# Nanobody design against UPF0102 protein C0617_16230

Target, bacterial UPF0102 protein C0617_16230: MTEERLSLGRWGEEQASRFLRRKGMKILDRNMRTPVGEIDIVARLGKTLVFVEVKTRSSDAFGSPQEAVGPAKQRQILRTAQWYLGAGKGRGLQPRFDVVAVRPGQGGAASIEHIEDAFGA

Starting nanobody, numbered sequentially rather than by an antibody scheme: QLQLVESGGGLVQAGGSMRLSCAASGFSGNYRMGWHRQAPGKQRELVAKINGGSAIYDDSVKGRFTISRDNTKNTVYLQMNSLKVEDTAVYYCAASILTIYGYSDYWGQGTQVTVSS

All structures and effects on binding here are computed, so they are plausible guesses rather than measurements.

## K49Y+S54M+D105S

Note: K49Y+S54M+D105S is expected to weaken the complex greatly. In the starting binder, Lys49 and Asp105 hydrogen-bond to the backbone of target Asp117 and Ala121, respectively, while Ser54 grazes target Arg96. The candidate has no reliable pose, perhaps because both bonds are disturbed.

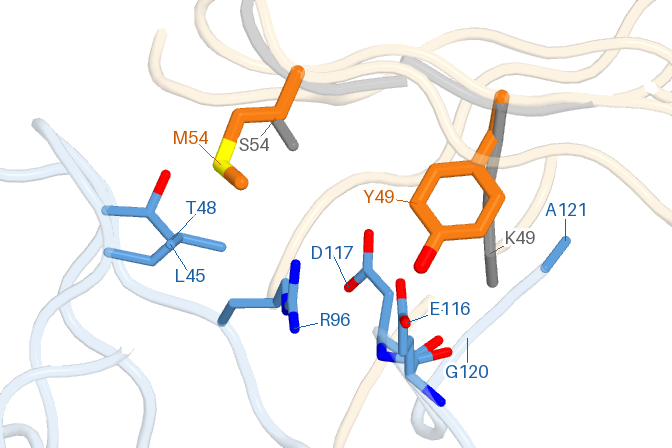
K49Y and S54M near target Arg96 and Asp117, with old side chains gray, new ones orange and target residues blue. Only one of the repeated predictions is pictured each time, with dashes for its possible hydrogen bonds; the text counts only contacts that most of the models share.

## S96N+T99R+Y103D

With S96N+T99R+Y103D, the predicted association deteriorates sharply. Binder Ser96 originally bonds to the backbone of target Ala121, and Tyr103 rests against target Phe97, Phe119 and Gly120. Aspartate plausibly suits that nonpolar patch poorly, but no dependable structure confirms this.

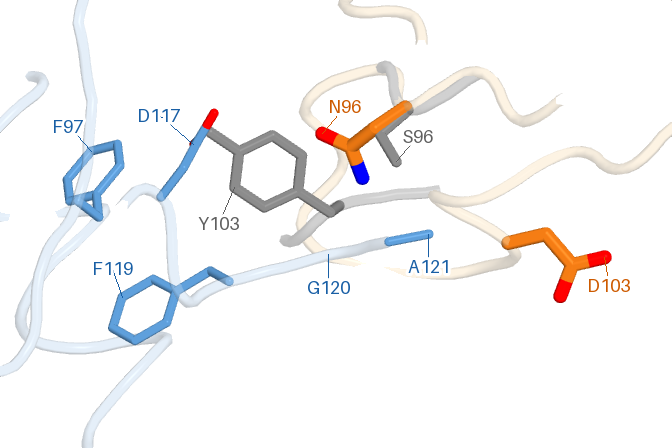
Y103D and S96N overlaid on the earlier pose, near target Phe97, Phe119 and Ala121.

## R32S+N51V

What happens to modelled binding with R32S+N51V is that it drops steeply. Binder Arg32 forms a salt bridge with target Asp117 and bonds to the backbone of Phe119 and Ala121; binder Asn51 bonds to target Gln94. Serine lacks arginine's reach and charge, valine's side chain cannot hydrogen-bond, and no convincing complex emerges.

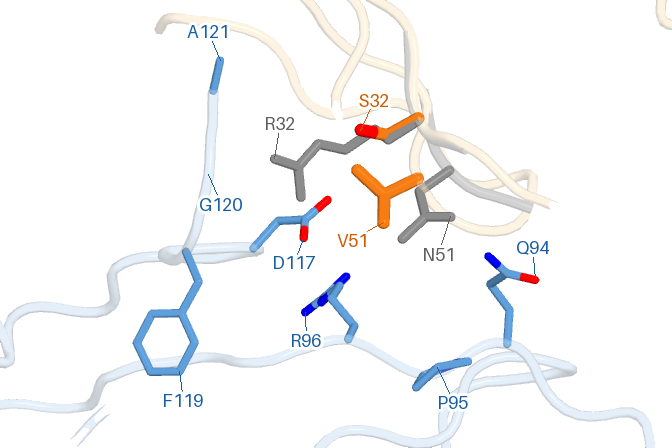
R32S and N51V overlaid near target Gln94, Asp117 and Ala121.

## K49D+D105F

K49D+D105F makes predicted binding much weaker. The binder's placement becomes uncertain. Swapping Lys49 for an acid probably repels target Asp117, and phenylalanine cannot reproduce the bond from binder Asp105 to target Ala121.

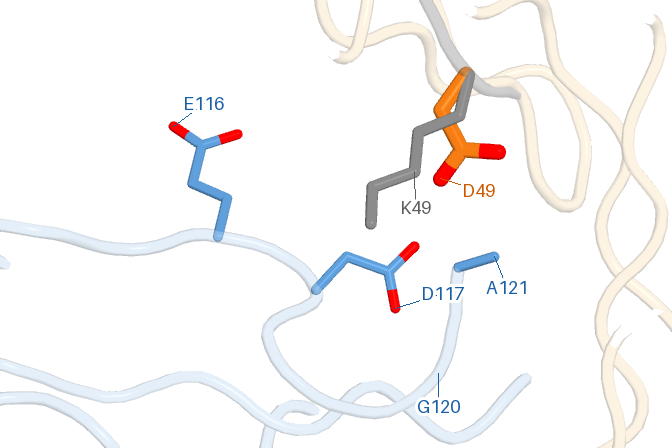
K49D overlaid near target Glu116 and Asp117.

## A94L+Y103L

What A94L+Y103L does to computed binding is weaken it severely. Binder Ala94 only brushes target Ala121, so leucine might crowd that spot, while Y103L removes a ring from beside target Phe97 and Phe119. With paired changes and no trustworthy pose, the cause stays open.

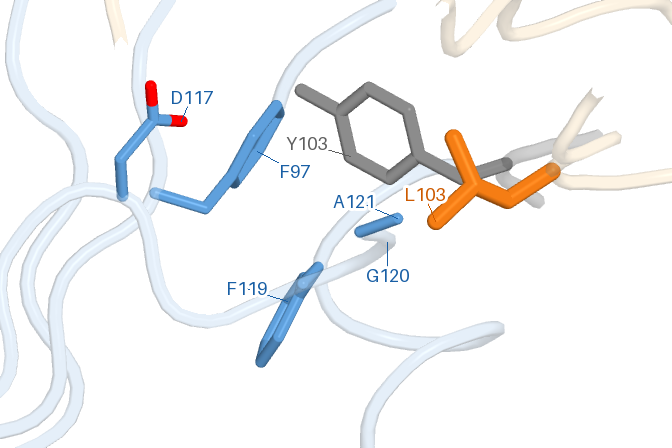
Y103L overlaid near target Phe97, Phe119 and Gly120.

## R32Y+S54Q

Note: R32Y+S54Q is expected to weaken the complex greatly. No clear binding arrangement appears. Tyrosine is large but cannot replace binder Arg32's salt bridge to target Asp117, which suggests that bulk alone is insufficient.

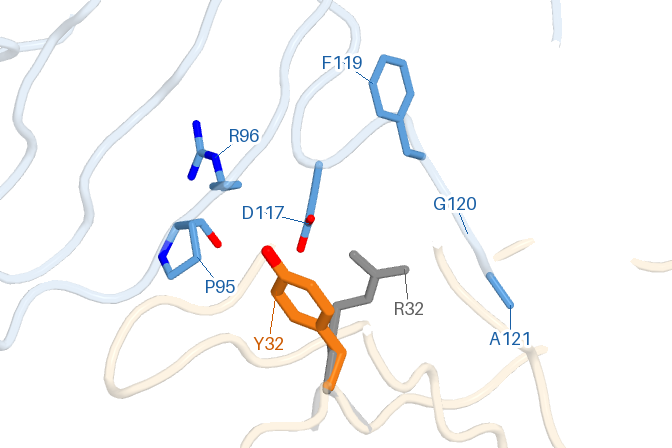
R32Y overlaid near target Asp117, Phe119 and Ala121.

## G52N+L98F

With G52N+L98F, the predicted association improves. Binder Gly52 has no steady contact, whereas Asn52 hydrogen-bonds to target Thr48. Binder Phe98 keeps leucine's contacts with target Leu78, Pro95 and Phe97 and adds Ala81, Gln82 and Leu85, apparently filling the space between helix and strand more fully. Binder Ile100 also gains contact with target Leu85. Either change could explain the gain, and both enter the running best.

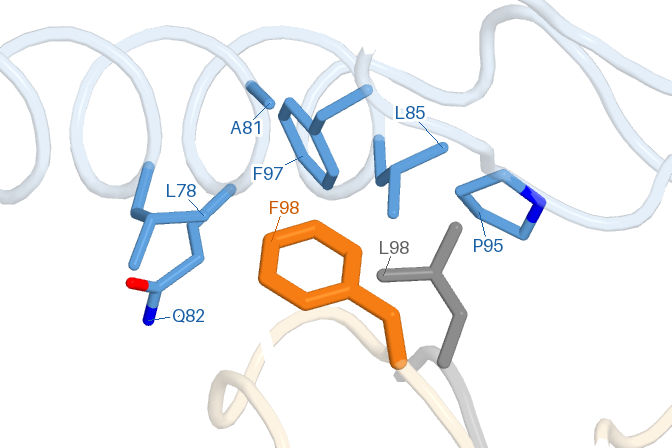
L98F among target Leu78, Ala81, Gln82, Leu85, Pro95 and Phe97.

## R32L+F98L

With R32L+F98L, modelled binding goes far down. Leucine at binder position 32 cannot pair with target Asp117, and reverting position 98 presumably gives up the broader helix contact. The candidate cannot be placed with confidence.

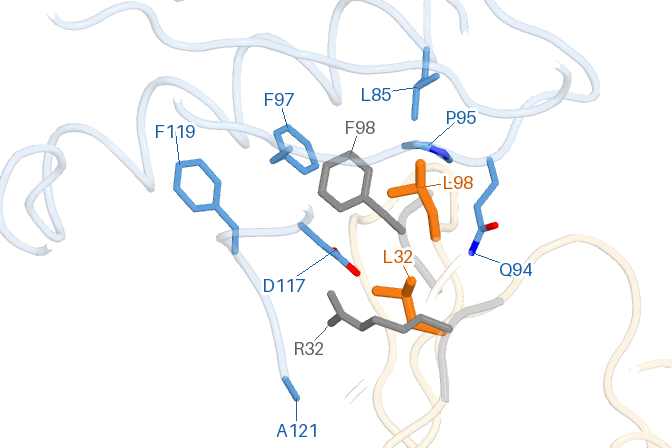
F98L and R32L overlaid near target Leu85, Phe97 and Asp117.

## Y31K+S54D

Y31K+S54D makes expected binding much weaker. In the running best, Tyr31 skims target Gln94 and Ser54 hydrogen-bonds to target Glu116. Aspartate could repel that glutamate, although the resulting pose is too uncertain to tell.

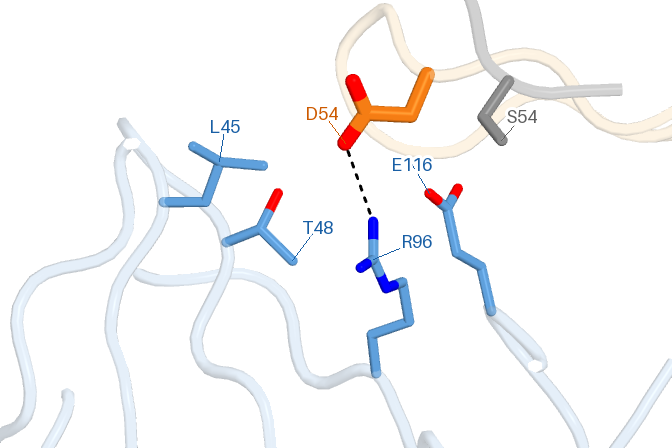
S54D near target Thr48, Arg96 and Glu116.

## I56K+Y103L

What I56K+Y103L does to predicted binding is strengthen it. Binder Ile56 leans on target Glu116; Lys56 instead bonds to its backbone, bringing positive charge to an acidic loop. Binder Leu103 retains contact with target Leu78, Phe119 and Gly120, but loses Phe97 and a bond to the Phe119 backbone. Binder Asp105 regains its bond to target Ala121.

Both changes carry forward. Leucine is tolerated at 103 here, hinting that A94L caused the earlier loss, though the surrounding design differs.

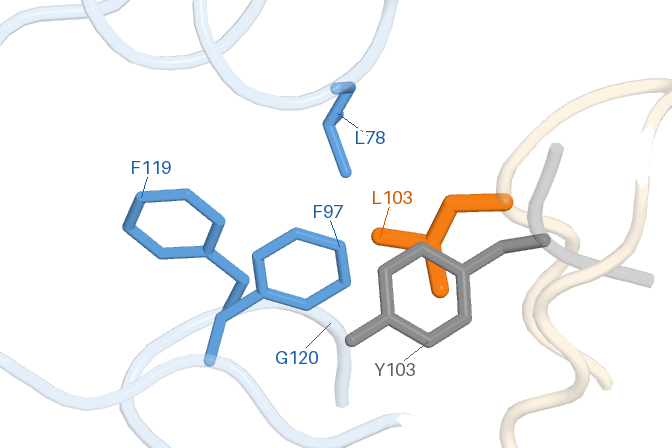
Y103L beside target Leu78, Phe97, Phe119 and Gly120.

## N30L+L103F

Note: N30L+L103F is expected to weaken the complex severely. Binder Asn30 lies against target Gln94, a polar neighbour that may suit leucine less well. Phenylalanine also alters the shape presented to target Leu78 and Phe119. No credible pose is available to test either explanation.

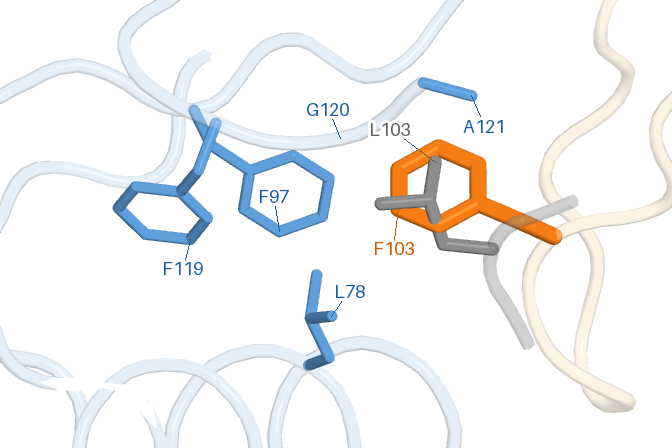
L103F near target Leu78, Phe119 and Gly120.

## R32E+F98H

With R32E+F98H, the computed association deteriorates drastically. The complex has no settled geometry. Glutamate reverses the binder's charge opposite target Asp117, and histidine offers a smaller, more polar ring to the largely hydrophobic patch around target Leu85. Both are plausible liabilities.

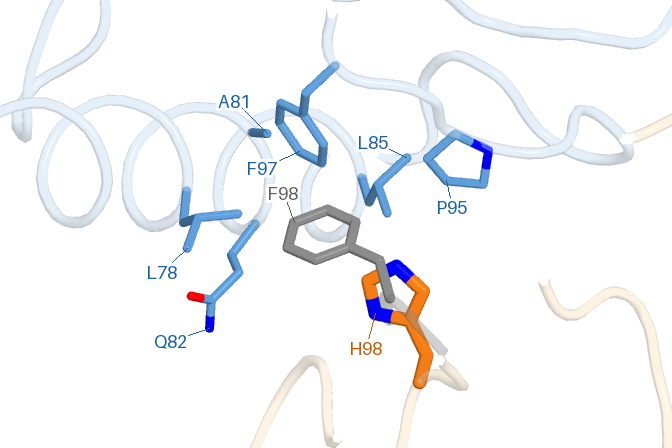
F98H overlaid near target Leu78, Leu85 and Pro95.

## N51Q+F98M

What happens to predicted binding with N51Q+F98M is that it falls sharply. Binder Gln51 sits more firmly against target Gln94, and Met98 reaches the same residues as phenylalanine. Elsewhere, binder Lys49 gains a salt bridge to target Asp117, while Ser54 and Leu103 lose interactions with target Glu116 and Phe119, respectively. These mixed shifts do not explain the drop; flexible methionine may fit less snugly than a ring.

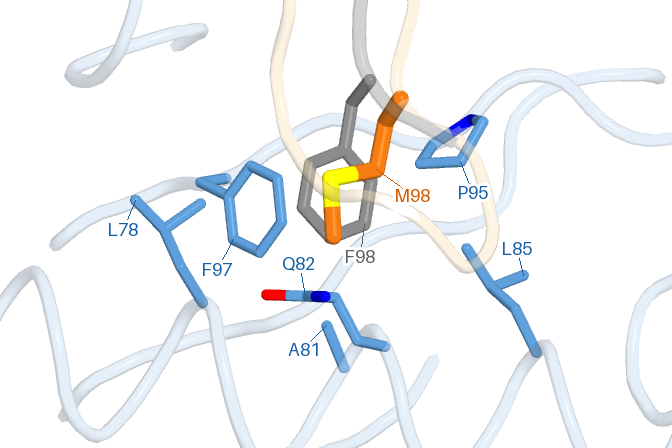
F98M among target Leu78, Gln82, Leu85 and Pro95.

## N52G+D105T

N52G+D105T makes modelled binding far weaker. Binder Gly52 loses the bond to target Thr48, and Thr105 loses aspartate's hold on target Gly120 and Ala121. Nearby bonds rearrange, with binder Arg32 losing its bond to Ala121. Weakening two separate attachments probably accounts for the result.

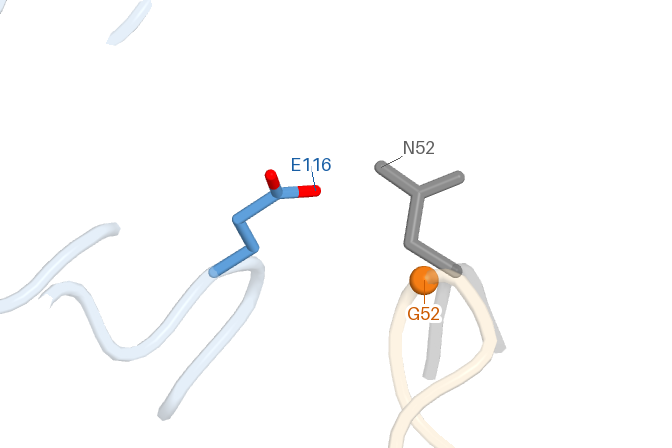
N52G with target Glu116, the old binder overlaid on the new pose.

## N51L+I100A+L103Y

What N51L+I100A+L103Y does to predicted binding is strengthen it greatly. Binder Leu51 settles against target Gln94, which asparagine only grazes in the running best. Binder Ala100 gives up contact with target Leu85 but keeps the bond to Gln82, which uses the binder's backbone and needs no large side chain. Binder Tyr103 trades leucine's contacts with target Leu78 and Phe119 for contact with Ala121 and a bond to its backbone.

The wider interface shifts too. Binder Asn30 gains bonds to the target backbone at Lys47 and Gly92, and binder Arg32 switches a backbone bond from target Phe119 to Pro95. No single change can take the credit, and all three enter the running best.

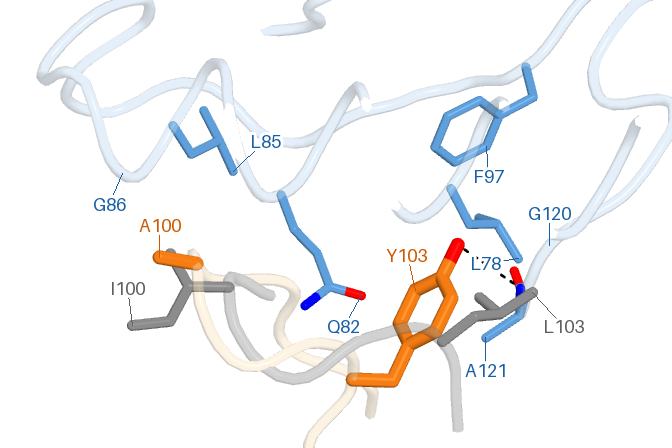
L103Y and I100A near target Gln82, Leu85, Gly120 and Ala121.

## G102Q+Y103F

Note: G102Q+Y103F is expected to weaken the complex greatly. Binder position 102 stays marginal to target Gln82. Binder Phe103 touches target Leu78 and Gly120 but loses the bond to Ala121, as does binder Arg32. Tyrosine's hydroxyl probably matters here, though replacing glycine could also strain the loop.

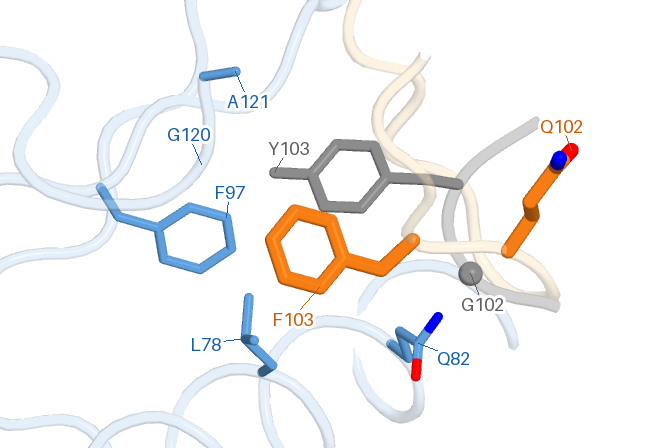
Y103F and G102Q near target Leu78, Gln82 and Ala121.

## Y31K+I97L

With Y31K+I97L, the modelled association deteriorates sharply. Both binder positions merely brush target Gln94 before and after, so their own contacts explain little. Binder Asn30 loses its bonds to target Lys47 and Gly92, and Arg32 its bond to target Pro95, suggesting an indirect effect on loop shape.

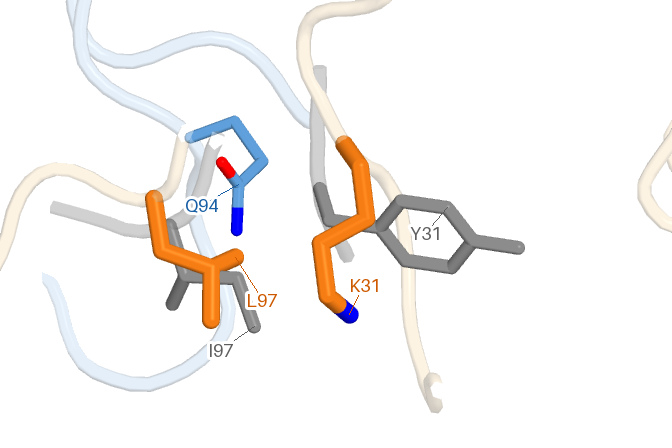
Y31K and I97L beside target Gln94.

## T99Y+Y103V

With T99Y+Y103V, computed binding goes down steeply. Binder position 99 remains at the fringe of target Gln82 and Leu85. Binder Val103 touches target Ala121 but loses the bond to it and the contact with Gly120, while binder Lys49 loses its bonds to both. Valine seems too short to secure this end of the target.

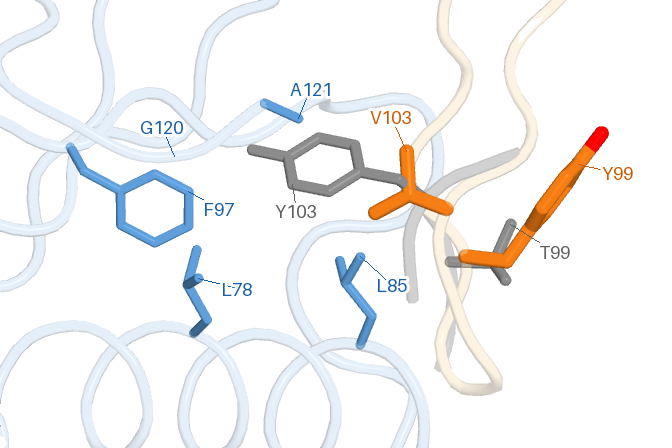
Y103V and T99Y near target Leu85, Gly120 and Ala121.

## The final design

The overall best carries N51L+G52N+I56K+L98F+I100A, with Tyr103 restored. Its modelled interface is confident, and it is predicted to bind far better than the start.

Final sequence: QLQLVESGGGLVQAGGSMRLSCAASGFSGNYRMGWHRQAPGKQRELVAKILNGSAKYDDSVKGRFTISRDNTKNTVYLQMNSLKVEDTAVYYCAASIFTAYGYSDYWGQGTQVTVSS

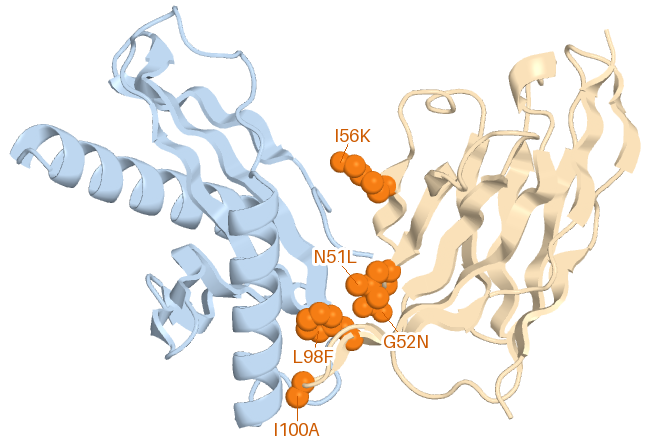
The final complex, with the target pale blue, the binder pale orange and side chains that differ from the start as orange spheres.

## What this target wants from a binder

The predictions favor positive, hydrogen-bonding side chains along the target's tail, from Glu116 to Ala121. Binder Arg32 and Lys49 form salt bridges with target Asp117 and, along with Lys56 and Tyr103, bond to the tail's backbone. Leucine is tolerated at 103 in one setting, but the best design uses tyrosine.

They also favor phenylalanine at binder position 98, between the target's helix and Pro95, with alanine sufficient at 100. Binder Asn30 and Asn52 supply hydrogen bonds around target Lys47, Thr48 and Gly92, Leu51 rests on target Gln94, and Ser54 bonds to target Arg96.

The predictions discourage replacing binder Arg32, Lys49, Asp105 or even the lightly contacting Tyr31. They also disfavor acids facing target Glu116 and Asp117, leucine, histidine or methionine at binder position 98, and aspartate, phenylalanine or valine at 103. Every candidate combines changes, so each single-position preference remains an inference.